Client: My target is an Htaa domain-containing protein from Streptomyces: MAPSAPLPVRLANASWQLRATRLVLRTLTFRGVVTVRGRSGSVRMLRFTARSVDAVGLDVTVRQGGTTLRLRAREAATSTLEGRNNGVVTLYLRELTGTVAARAGTPLPPHGAVTVTPDAIPNWLTNQPAPARTLTLTGATASHLTACDADLTVPGPQIRVGVR

The starting design is a nanobody: QVQLQESGGGLVQAGGSLRLSCTTSGRNFSTILLSWFRQAPGEEREFVGAILAKGSAIDYADSVKGRFTISRDNAKNTFYLQMNSLKTEDTAVYYCAALGSPLDLPLLFRLYWGQGTQVTVSS

Predicted structure:
Amino acid sequence: MAPSAPLPVRLANASWQLRATRLVLRTLTFRGVVTVRGRSGSVRMLRFTARSVDAVGLDVTVRQGGTTLRLRAREAATSTLEGRNNGVVTLYLRELTGTVAARAGTPLPPHGAVTVTPDAIPNWLTNQPAPARTLTLTGATASHLTACDADLTVPGPQIRVGVR
Amino acid sequence: QVQLQESGGGLVQAGGSLRLSCTTSGRNFSTILLSWFRQAPGEEREFVGAILAKGSAIDYADSVKGRFTISRDNAKNTFYLQMNSLKTEDTAVYYCAALGSPLDLPLLFRLYWGQGTQVTVSS
Repeated sequence: MAPSAPLPVRLANASWQLRATRLVLRTLTFRGVVTVRGRSGSVRMLRFTARSVDAVGLDVTVRQGGTTLRLRAREAATSTLEGRNNGVVTLYLRELTGTVAARAGTPLPPHGAVTVTPDAIPNWLTNQPAPARTLTLTGATASHLTACDADLTVPGPQIRVGVR
Repeated sequence: QVQLQESGGGLVQAGGSLRLSCTTSGRNFSTILLSWFRQAPGEEREFVGAILAKGSAIDYADSVKGRFTISRDNAKNTFYLQMNSLKTEDTAVYYCAALGSPLDLPLLFRLYWGQGTQVTVSS
């Protein structure tokens, strides 16, 4: 039922997690749950499109075979993901968590903690027709986030490696 | 896909020096981080050091700081581990690794490994 993902690449036996103190998803539209081939079988993922994504304090952890690599932007630095050729970014991820930032008079979804998975999708994401919206999350975590047709800019990253 | 190949391993006496090389190859891949790890028999793989593929940031494990130096030659797609003042404790298989993503999938992070090269430090 889910359309095949435009991802031609099988998911590896690695896991990665993106964290940010603030994550701004501009012109975000939920595009459903898709099935992607992994090494051990099919994996269900969330699909979104966005015009751009800003991540303040980007912190990426990649775990593979007991080895952990961590790539961190400076705490206040903004990393950006923008669509090529004035296009949109297509995002695939297994889980998105964070706290929806509250703004006075905002039309955004209810504030507070949110967790979105392929098996637990909040009604405010599935109500159609939904106009594209900008979401700001604090304390955000996205697992196995993958982007298509996009350029990633990370200002001045630092390197930290942990071994487990 | 990226492919990595280590070279330069061998037998060296304590106090000696050795330089390892790692040549990277592949298309449609943007490497972010180049790193060295090592593994002695029966032990977990240990981080040795890493360098950004672009920029100047370098990090080393405490056990090798001041003795080991990482450098790169982007024209040759090669990066190096210069090991000085070698100790018997440095005996291990040394692996290079690359963290990066496909050019068209910039958040699909993958960590690729070389096959390893043996370094043996004798007393």

How does it sit?

Consultant: Every structure and outcome here is a computed prediction rather than a measurement. The binder leans on its CDR3 loop, where Leu107, Leu108 and Phe109 gather around the target's Trp16. Binder Leu33 in CDR1 and Leu52 in CDR2 meet target Ile159, while framework residues Phe37, Phe47 and Trp113 cover target Thr67 and Val161.

Client: If the binder carried Leu108 to Ile, would its predicted binding get stronger?

Consultant: No, it would weaken instead. Leu108 rests against the target's Val9 and Trp16, and the variant has no reliable placement. Isoleucine branches closer to the backbone, which may suit that surface poorly.

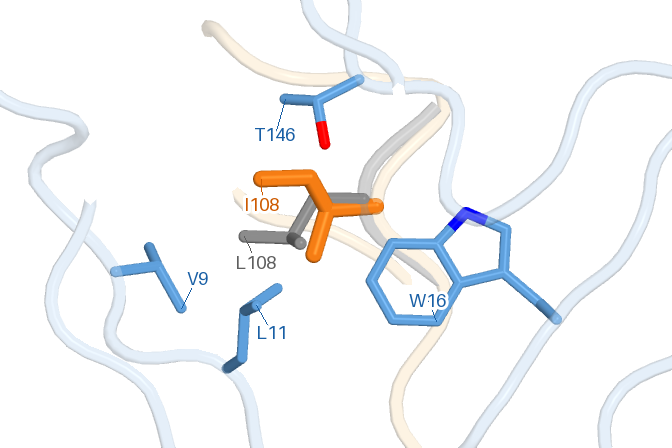
Leu108 to Ile, with the old side chain gray, the new one orange, and target Val9, Leu11, Trp16 and Thr146 blue. Each close-up shows one of several predicted models, with close polar atoms joined by dashes; the text follows the consensus of the predictions, so the two can differ.

Client: How does Arg110 to Val change binding?

Consultant: It erodes predicted binding. This CDR3 arginine has no steady partner on the target, and the variant's position is uncertain, so contacts don't explain the loss.

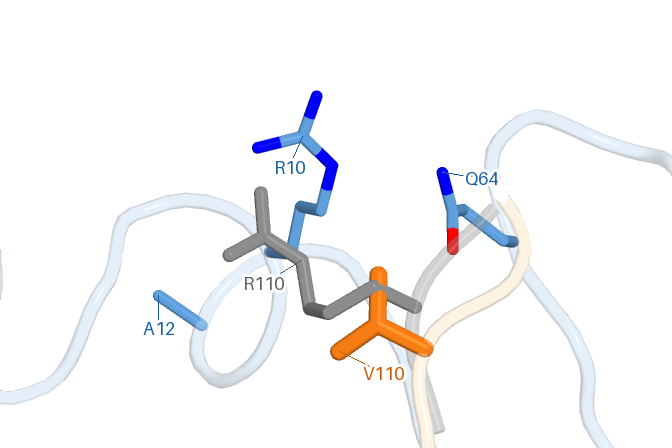
Arg110 to Val, near target Arg10, Ala12 and Gln64.

Client: Would Asp59 to Met make a stronger or a weaker candidate?

Consultant: Weaker, the prediction suggests. Asp59 in CDR2 only grazes target Ile159 and Arg160, and the variant cannot be placed with confidence. A negative charge near that arginine may be useful, and methionine has none.

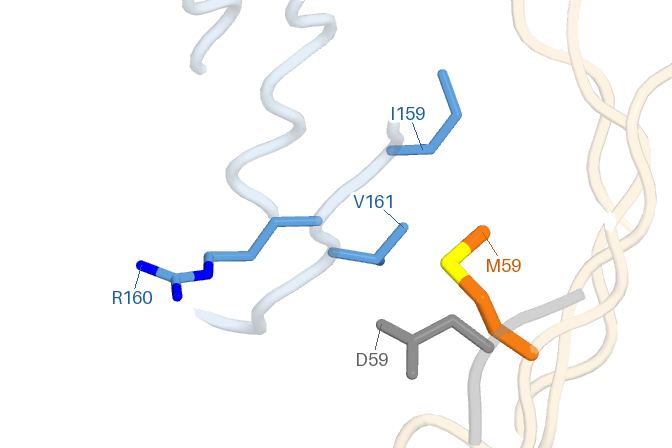
Asp59 to Met, beside target Ile159, Arg160 and Val161.

Client: With Leu52 to Ile, would you call the binder stronger or weaker?

Consultant: Neither; it is predicted to be comparable. This CDR2 position keeps target Ile159 but loses Pro157, while binder Asp104 gains a salt bridge to target Arg10. Either hydrophobic shape seems acceptable, and the replacement is not carried forward.

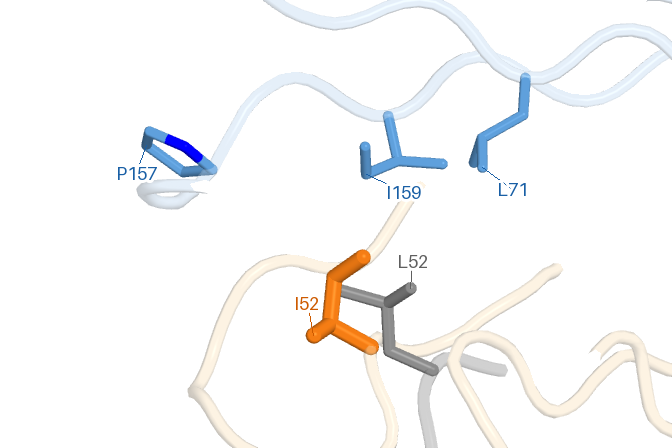
Leu52 to Ile, with target Leu71, Pro157 and Ile159.

Client: Would Ile32 to Tyr strengthen binding?

Consultant: No, it is expected to weaken it. Ile32 in CDR1 lies against target Leu71, and no dependable pose emerges with tyrosine. Its larger, polar-tipped ring may fit that hydrophobic spot badly.

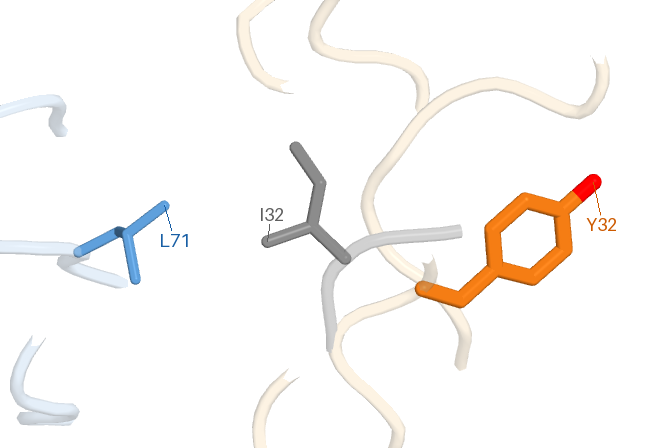
Ile32 to Tyr near target Leu71, with the variant laid onto the earlier design's pose.

Client: What does Phe109 to Ile do to binding?

Consultant: It sharply erodes predicted binding. Phe109 nestles among the target's Trp16, Val60 and Val62, whereas the variant has no convincing placement. Isoleucine is hydrophobic too, so the ring's size and flat face probably matter.

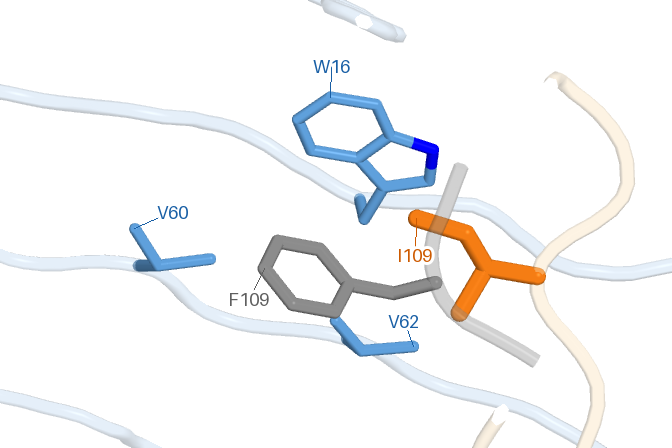
Phe109 to Ile, among target Trp16, Val60 and Val62.

Client: Is a variant with Ala50 to Arg and Leu107 to Tyr a stronger or a weaker candidate?

Consultant: Far weaker, as modelled. Ala50 in CDR2 brushes target Ile159. Leu107 touches target Leu145, Thr146 and Leu152 and makes a backbone hydrogen bond to Trp16. The variant's pose is unresolved. Both replacements add bulk and polarity near hydrophobic residues, and either could be responsible.

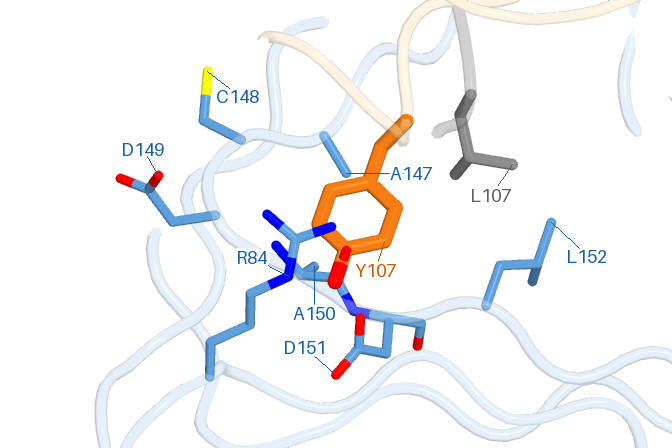
Leu107 to Tyr near target Arg84, Ala147 and Leu152, with the variant laid onto the earlier design's pose.

Client: If Leu103 to Glu and Leu107 to Val were made together, would the binder be stronger or weaker?

Consultant: Weaker, by prediction. Leu103 in CDR3 has a backbone hydrogen bond to target Arg84, and the variant yields no trustworthy contacts to compare. Valine may fall short of target Leu145 and Leu152, but this round cannot separate that from the added charge.

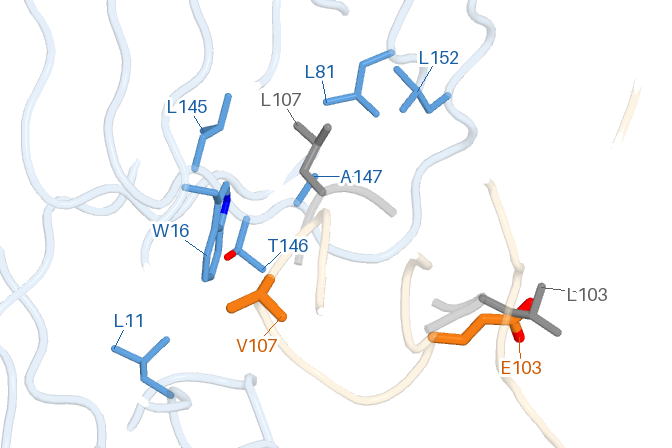
Leu107 to Val and Leu103 to Glu, with target Trp16, Leu145 and Leu152 and the variant laid onto the earlier design's pose.

Client: If it carried Leu99 to Gly and Phe109 to Leu, would binding get stronger?

Consultant: No, computed binding would weaken greatly. Leu99 in CDR3 covers target Val62 and Leu69, adjoining the patch under binder Phe109. The variant finds no clear pose. Removing one side chain and the other's ring plausibly strips hydrophobic cover, though their shares are unknown.

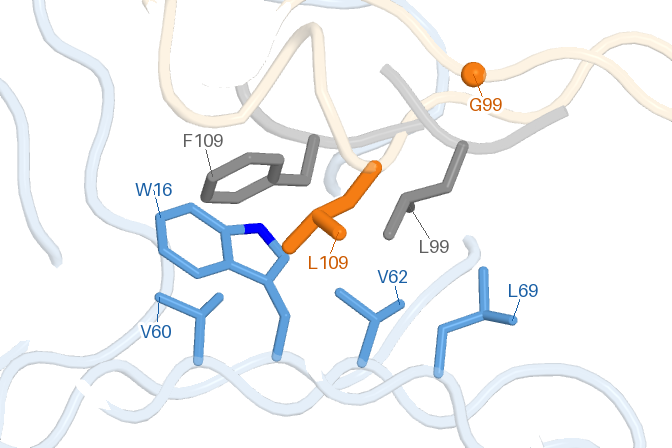
Phe109 to Leu and Leu99 to Gly, with target Trp16, Val60, Val62 and Leu69.

Client: Briefly, how does Leu33 to Met change binding?

Consultant: It leaves predicted binding about as is. Flexible, hydrophobic methionine keeps leucine's contacts with target Leu69 and Ile159 and also reaches Val161, without evident benefit. The starting design remains the best design so far.

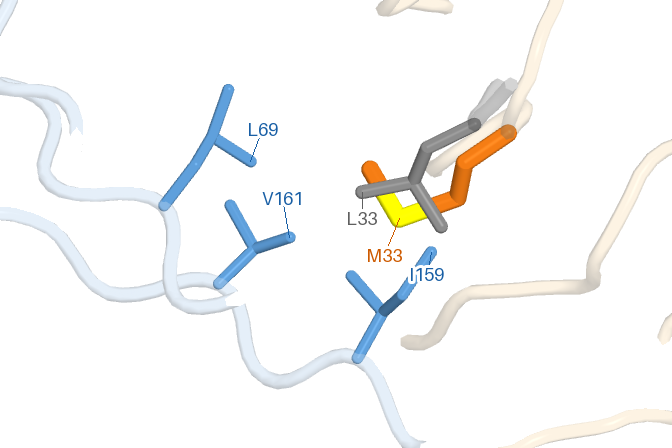
Leu33 to Met, beside target Leu69, Ile159 and Val161.

Client: Would Ala57 to Phe with Leu111 to Asn be a stronger or a weaker candidate?

Consultant: Much weaker, it seems from the prediction. Ala57 in CDR2 skims target Pro157 and Ile159. Leu111 in CDR3 sits on target Leu69 and has a backbone hydrogen bond to Gln64. The new arrangement is uncertain; the ring could crowd the interface, or polar asparagine could forfeit the hydrophobic contact.

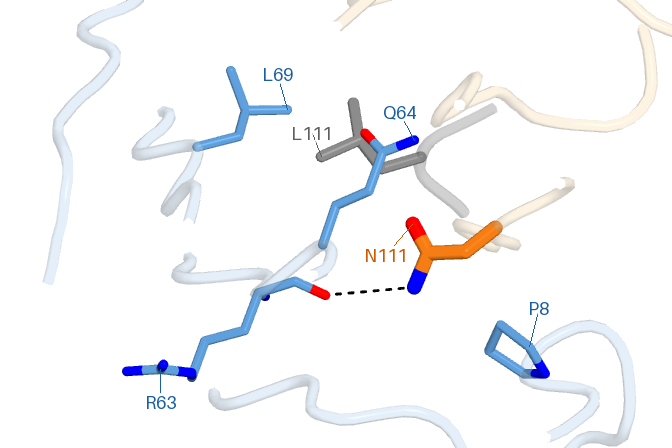
Leu111 to Asn, with target Pro8, Arg63, Gln64 and Leu69.

Client: Would you call the binder stronger or weaker after Asp59 to Tyr and Phe109 to Trp?

Consultant: Weaker, as computed. No reliable pose shows what becomes of the old contacts. Tryptophan may be too large beside target Trp16 and Val62, but replacing binder Asp59 with methionine is already unfavorable alone, so losing that charge could also explain it.

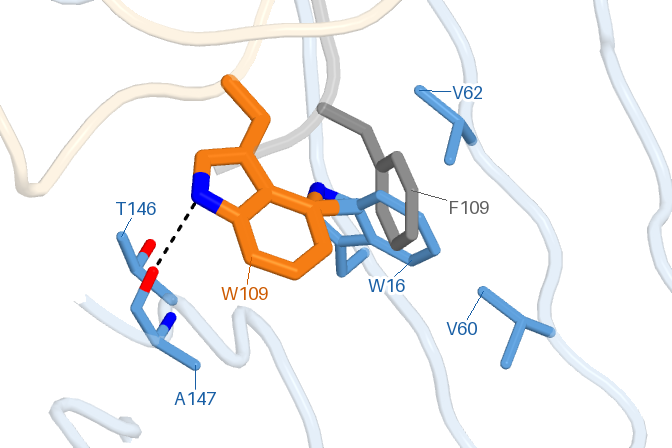
Phe109 to Trp, with target Trp16, Val60 and Val62.

Client: Would Gly55 to Phe with Arg110 to Glu make binding stronger?

Consultant: Yes, predicted binding gets stronger. Neither old residue has a steady target contact. Now Glu110 forms a salt bridge with target Arg10, and Phe55 in CDR2 lightly touches target Val154 and Gly156. Binder Phe37 also gains target Val163, and binder Leu108 gains target Arg10 and Leu11. Matching charges is a plausible reason, but neither replacement is isolated. Both carry forward in the best design so far.

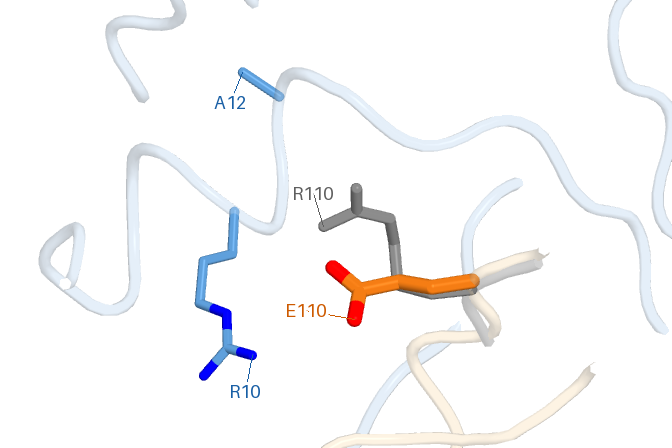
Arg110 to Glu, near target Arg10 and Ala12.

Client: On that design, how does Leu107 to Phe change binding?

Consultant: It severely erodes modelled binding. Leu107 here lies against target Leu81, Leu145, Thr146 and Leu152; phenylalanine meets Val9, Thr146 and Cys148 in a shifted pose. Binder Glu110 gains a salt bridge to target Arg39, but binder Leu99 leaves target Val62 and Leu69, and binder Leu103 loses its hydrogen bond to target Arg84. The ring seems to fit only by unseating other parts of the loop, so leucine stays.

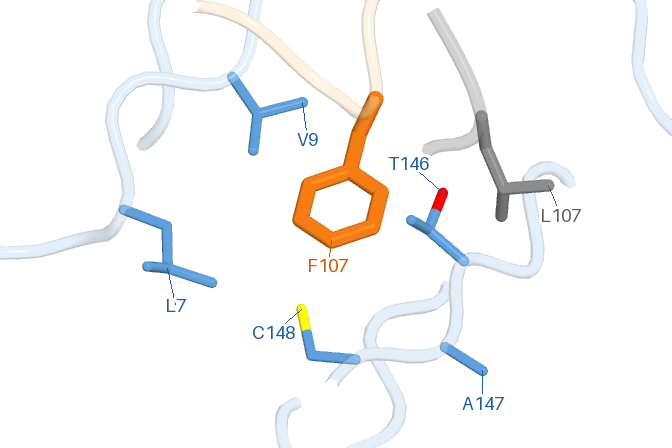
Leu107 to Phe near target Val9, Thr146 and Cys148, with the old binder laid onto the new pose.

Client: Would the Leu108 to Phe variant be a stronger or a weaker candidate?

Consultant: Stronger, the prediction suggests. In the best design so far, Leu108 touches target Arg10 and Leu11, with a backbone hydrogen bond to Thr146. Phenylalanine instead settles against target Trp16, Val36, Arg37, Gly38 and Val43. A broad ring probably covers this strand surface better, especially where glycine leaves room. The replacement is kept.

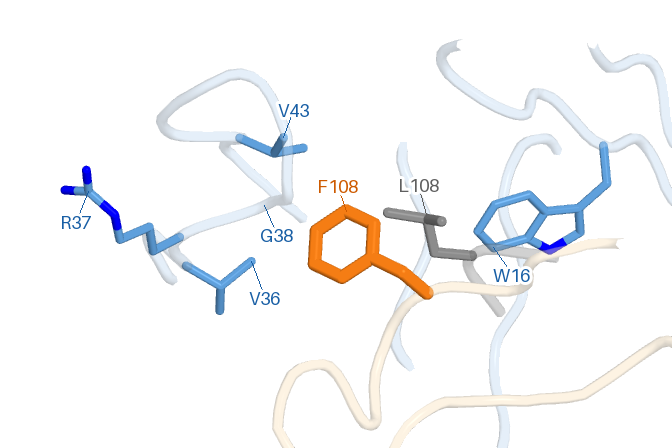
Leu108 to Phe near target Trp16, Val36, Gly38 and Val43, with the old binder laid onto the new pose.

Client: If Glu110 to Asp were then made, would the binder be stronger or weaker?

Consultant: Far weaker, by prediction. Glu110 now pairs with target Arg39, whereas aspartate makes a hydrogen bond to Gln64. The pose shifts, and binder Phe37, Leu99 and Phe108 lose target Val163, Leu69 and Trp16, respectively. With the charge unchanged, glutamate's extra reach appears to matter.

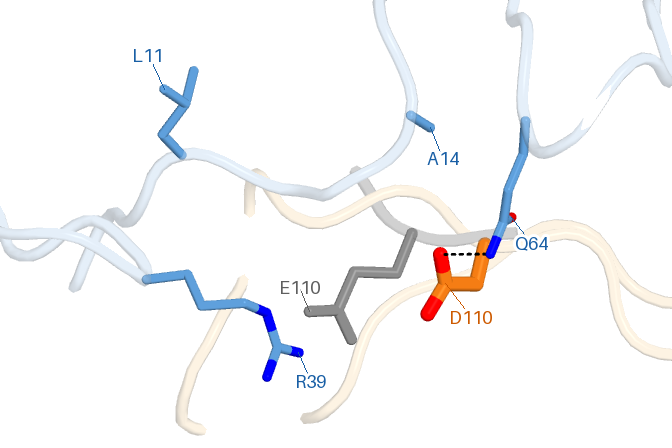
Glu110 to Asp, with target Arg39 and Gln64.

Client: If the best design so far carried Ile58 to Thr and Phe108 to Ser, would binding get stronger?

Consultant: No, it is expected to weaken greatly. Serine gives up the ring's whole patch and merely grazes target Leu11, while binder Leu99 loses target Leu69. In CDR2, position 58 goes from no steady contact to brushing target Ile159. Losing the ring is the likelier cause, though the round changes both.

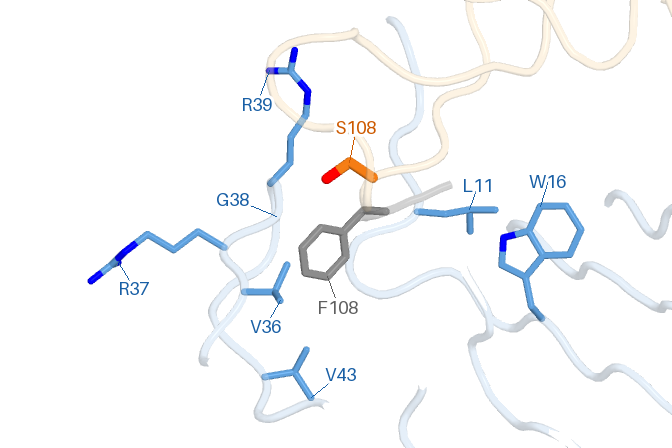
Phe108 to Ser, with target Leu11, Trp16, Val36 and Val43.

Client: Which design ranks best overall?

Consultant: The one combining Gly55 to Phe, Leu108 to Phe and Arg110 to Glu: QVQLQESGGGLVQAGGSLRLSCTTSGRNFSTILLSWFRQAPGEEREFVGAILAKFSAIDYADSVKGRFTISRDNAKNTFYLQMNSLKTEDTAVYYCAALGSPLDLPLFFELYWGQGTQVTVSS

Its predicted binding is far better than the starting design's, with moderate confidence in the modelled interface.

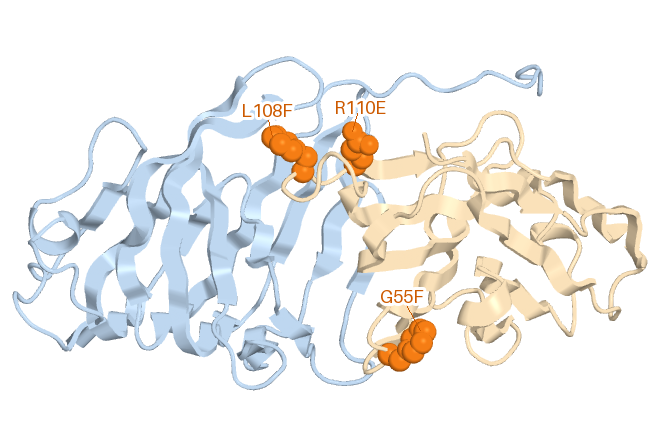
The whole final complex, with the target pale blue, the binder pale orange, and side chains that differ from the start as orange spheres.

Client: What does this target want from a binder?

Consultant: The predictions favor a closely fitted, hydrophobic CDR3. That means phenylalanine at binder positions 108 and 109, both against target Trp16, and leucine at 107, which ends up beside target Val36 and Tyr92. Binder Leu99 and Leu111 cover target Leu69, although neither is varied alone.

Around that core, they favor acidic side chains facing target arginines: in the best design, binder Glu110 pairs with Arg39 and binder Asp59 with Arg160. Binder positions 33 and 52 tolerate a similar hydrophobic residue. The framework aromatics Phe37, Phe47 and Trp113 remain in contact but are untested, and the separate value of Phe55 is unknown.

They disfavor isoleucine at 108 or 109, a ring at 107, tyrosine at 32, losing the acid at 59, and valine or the shorter aspartate at 110. At the core of this interface, shape and reach appear to matter even when hydrophobicity or charge is preserved.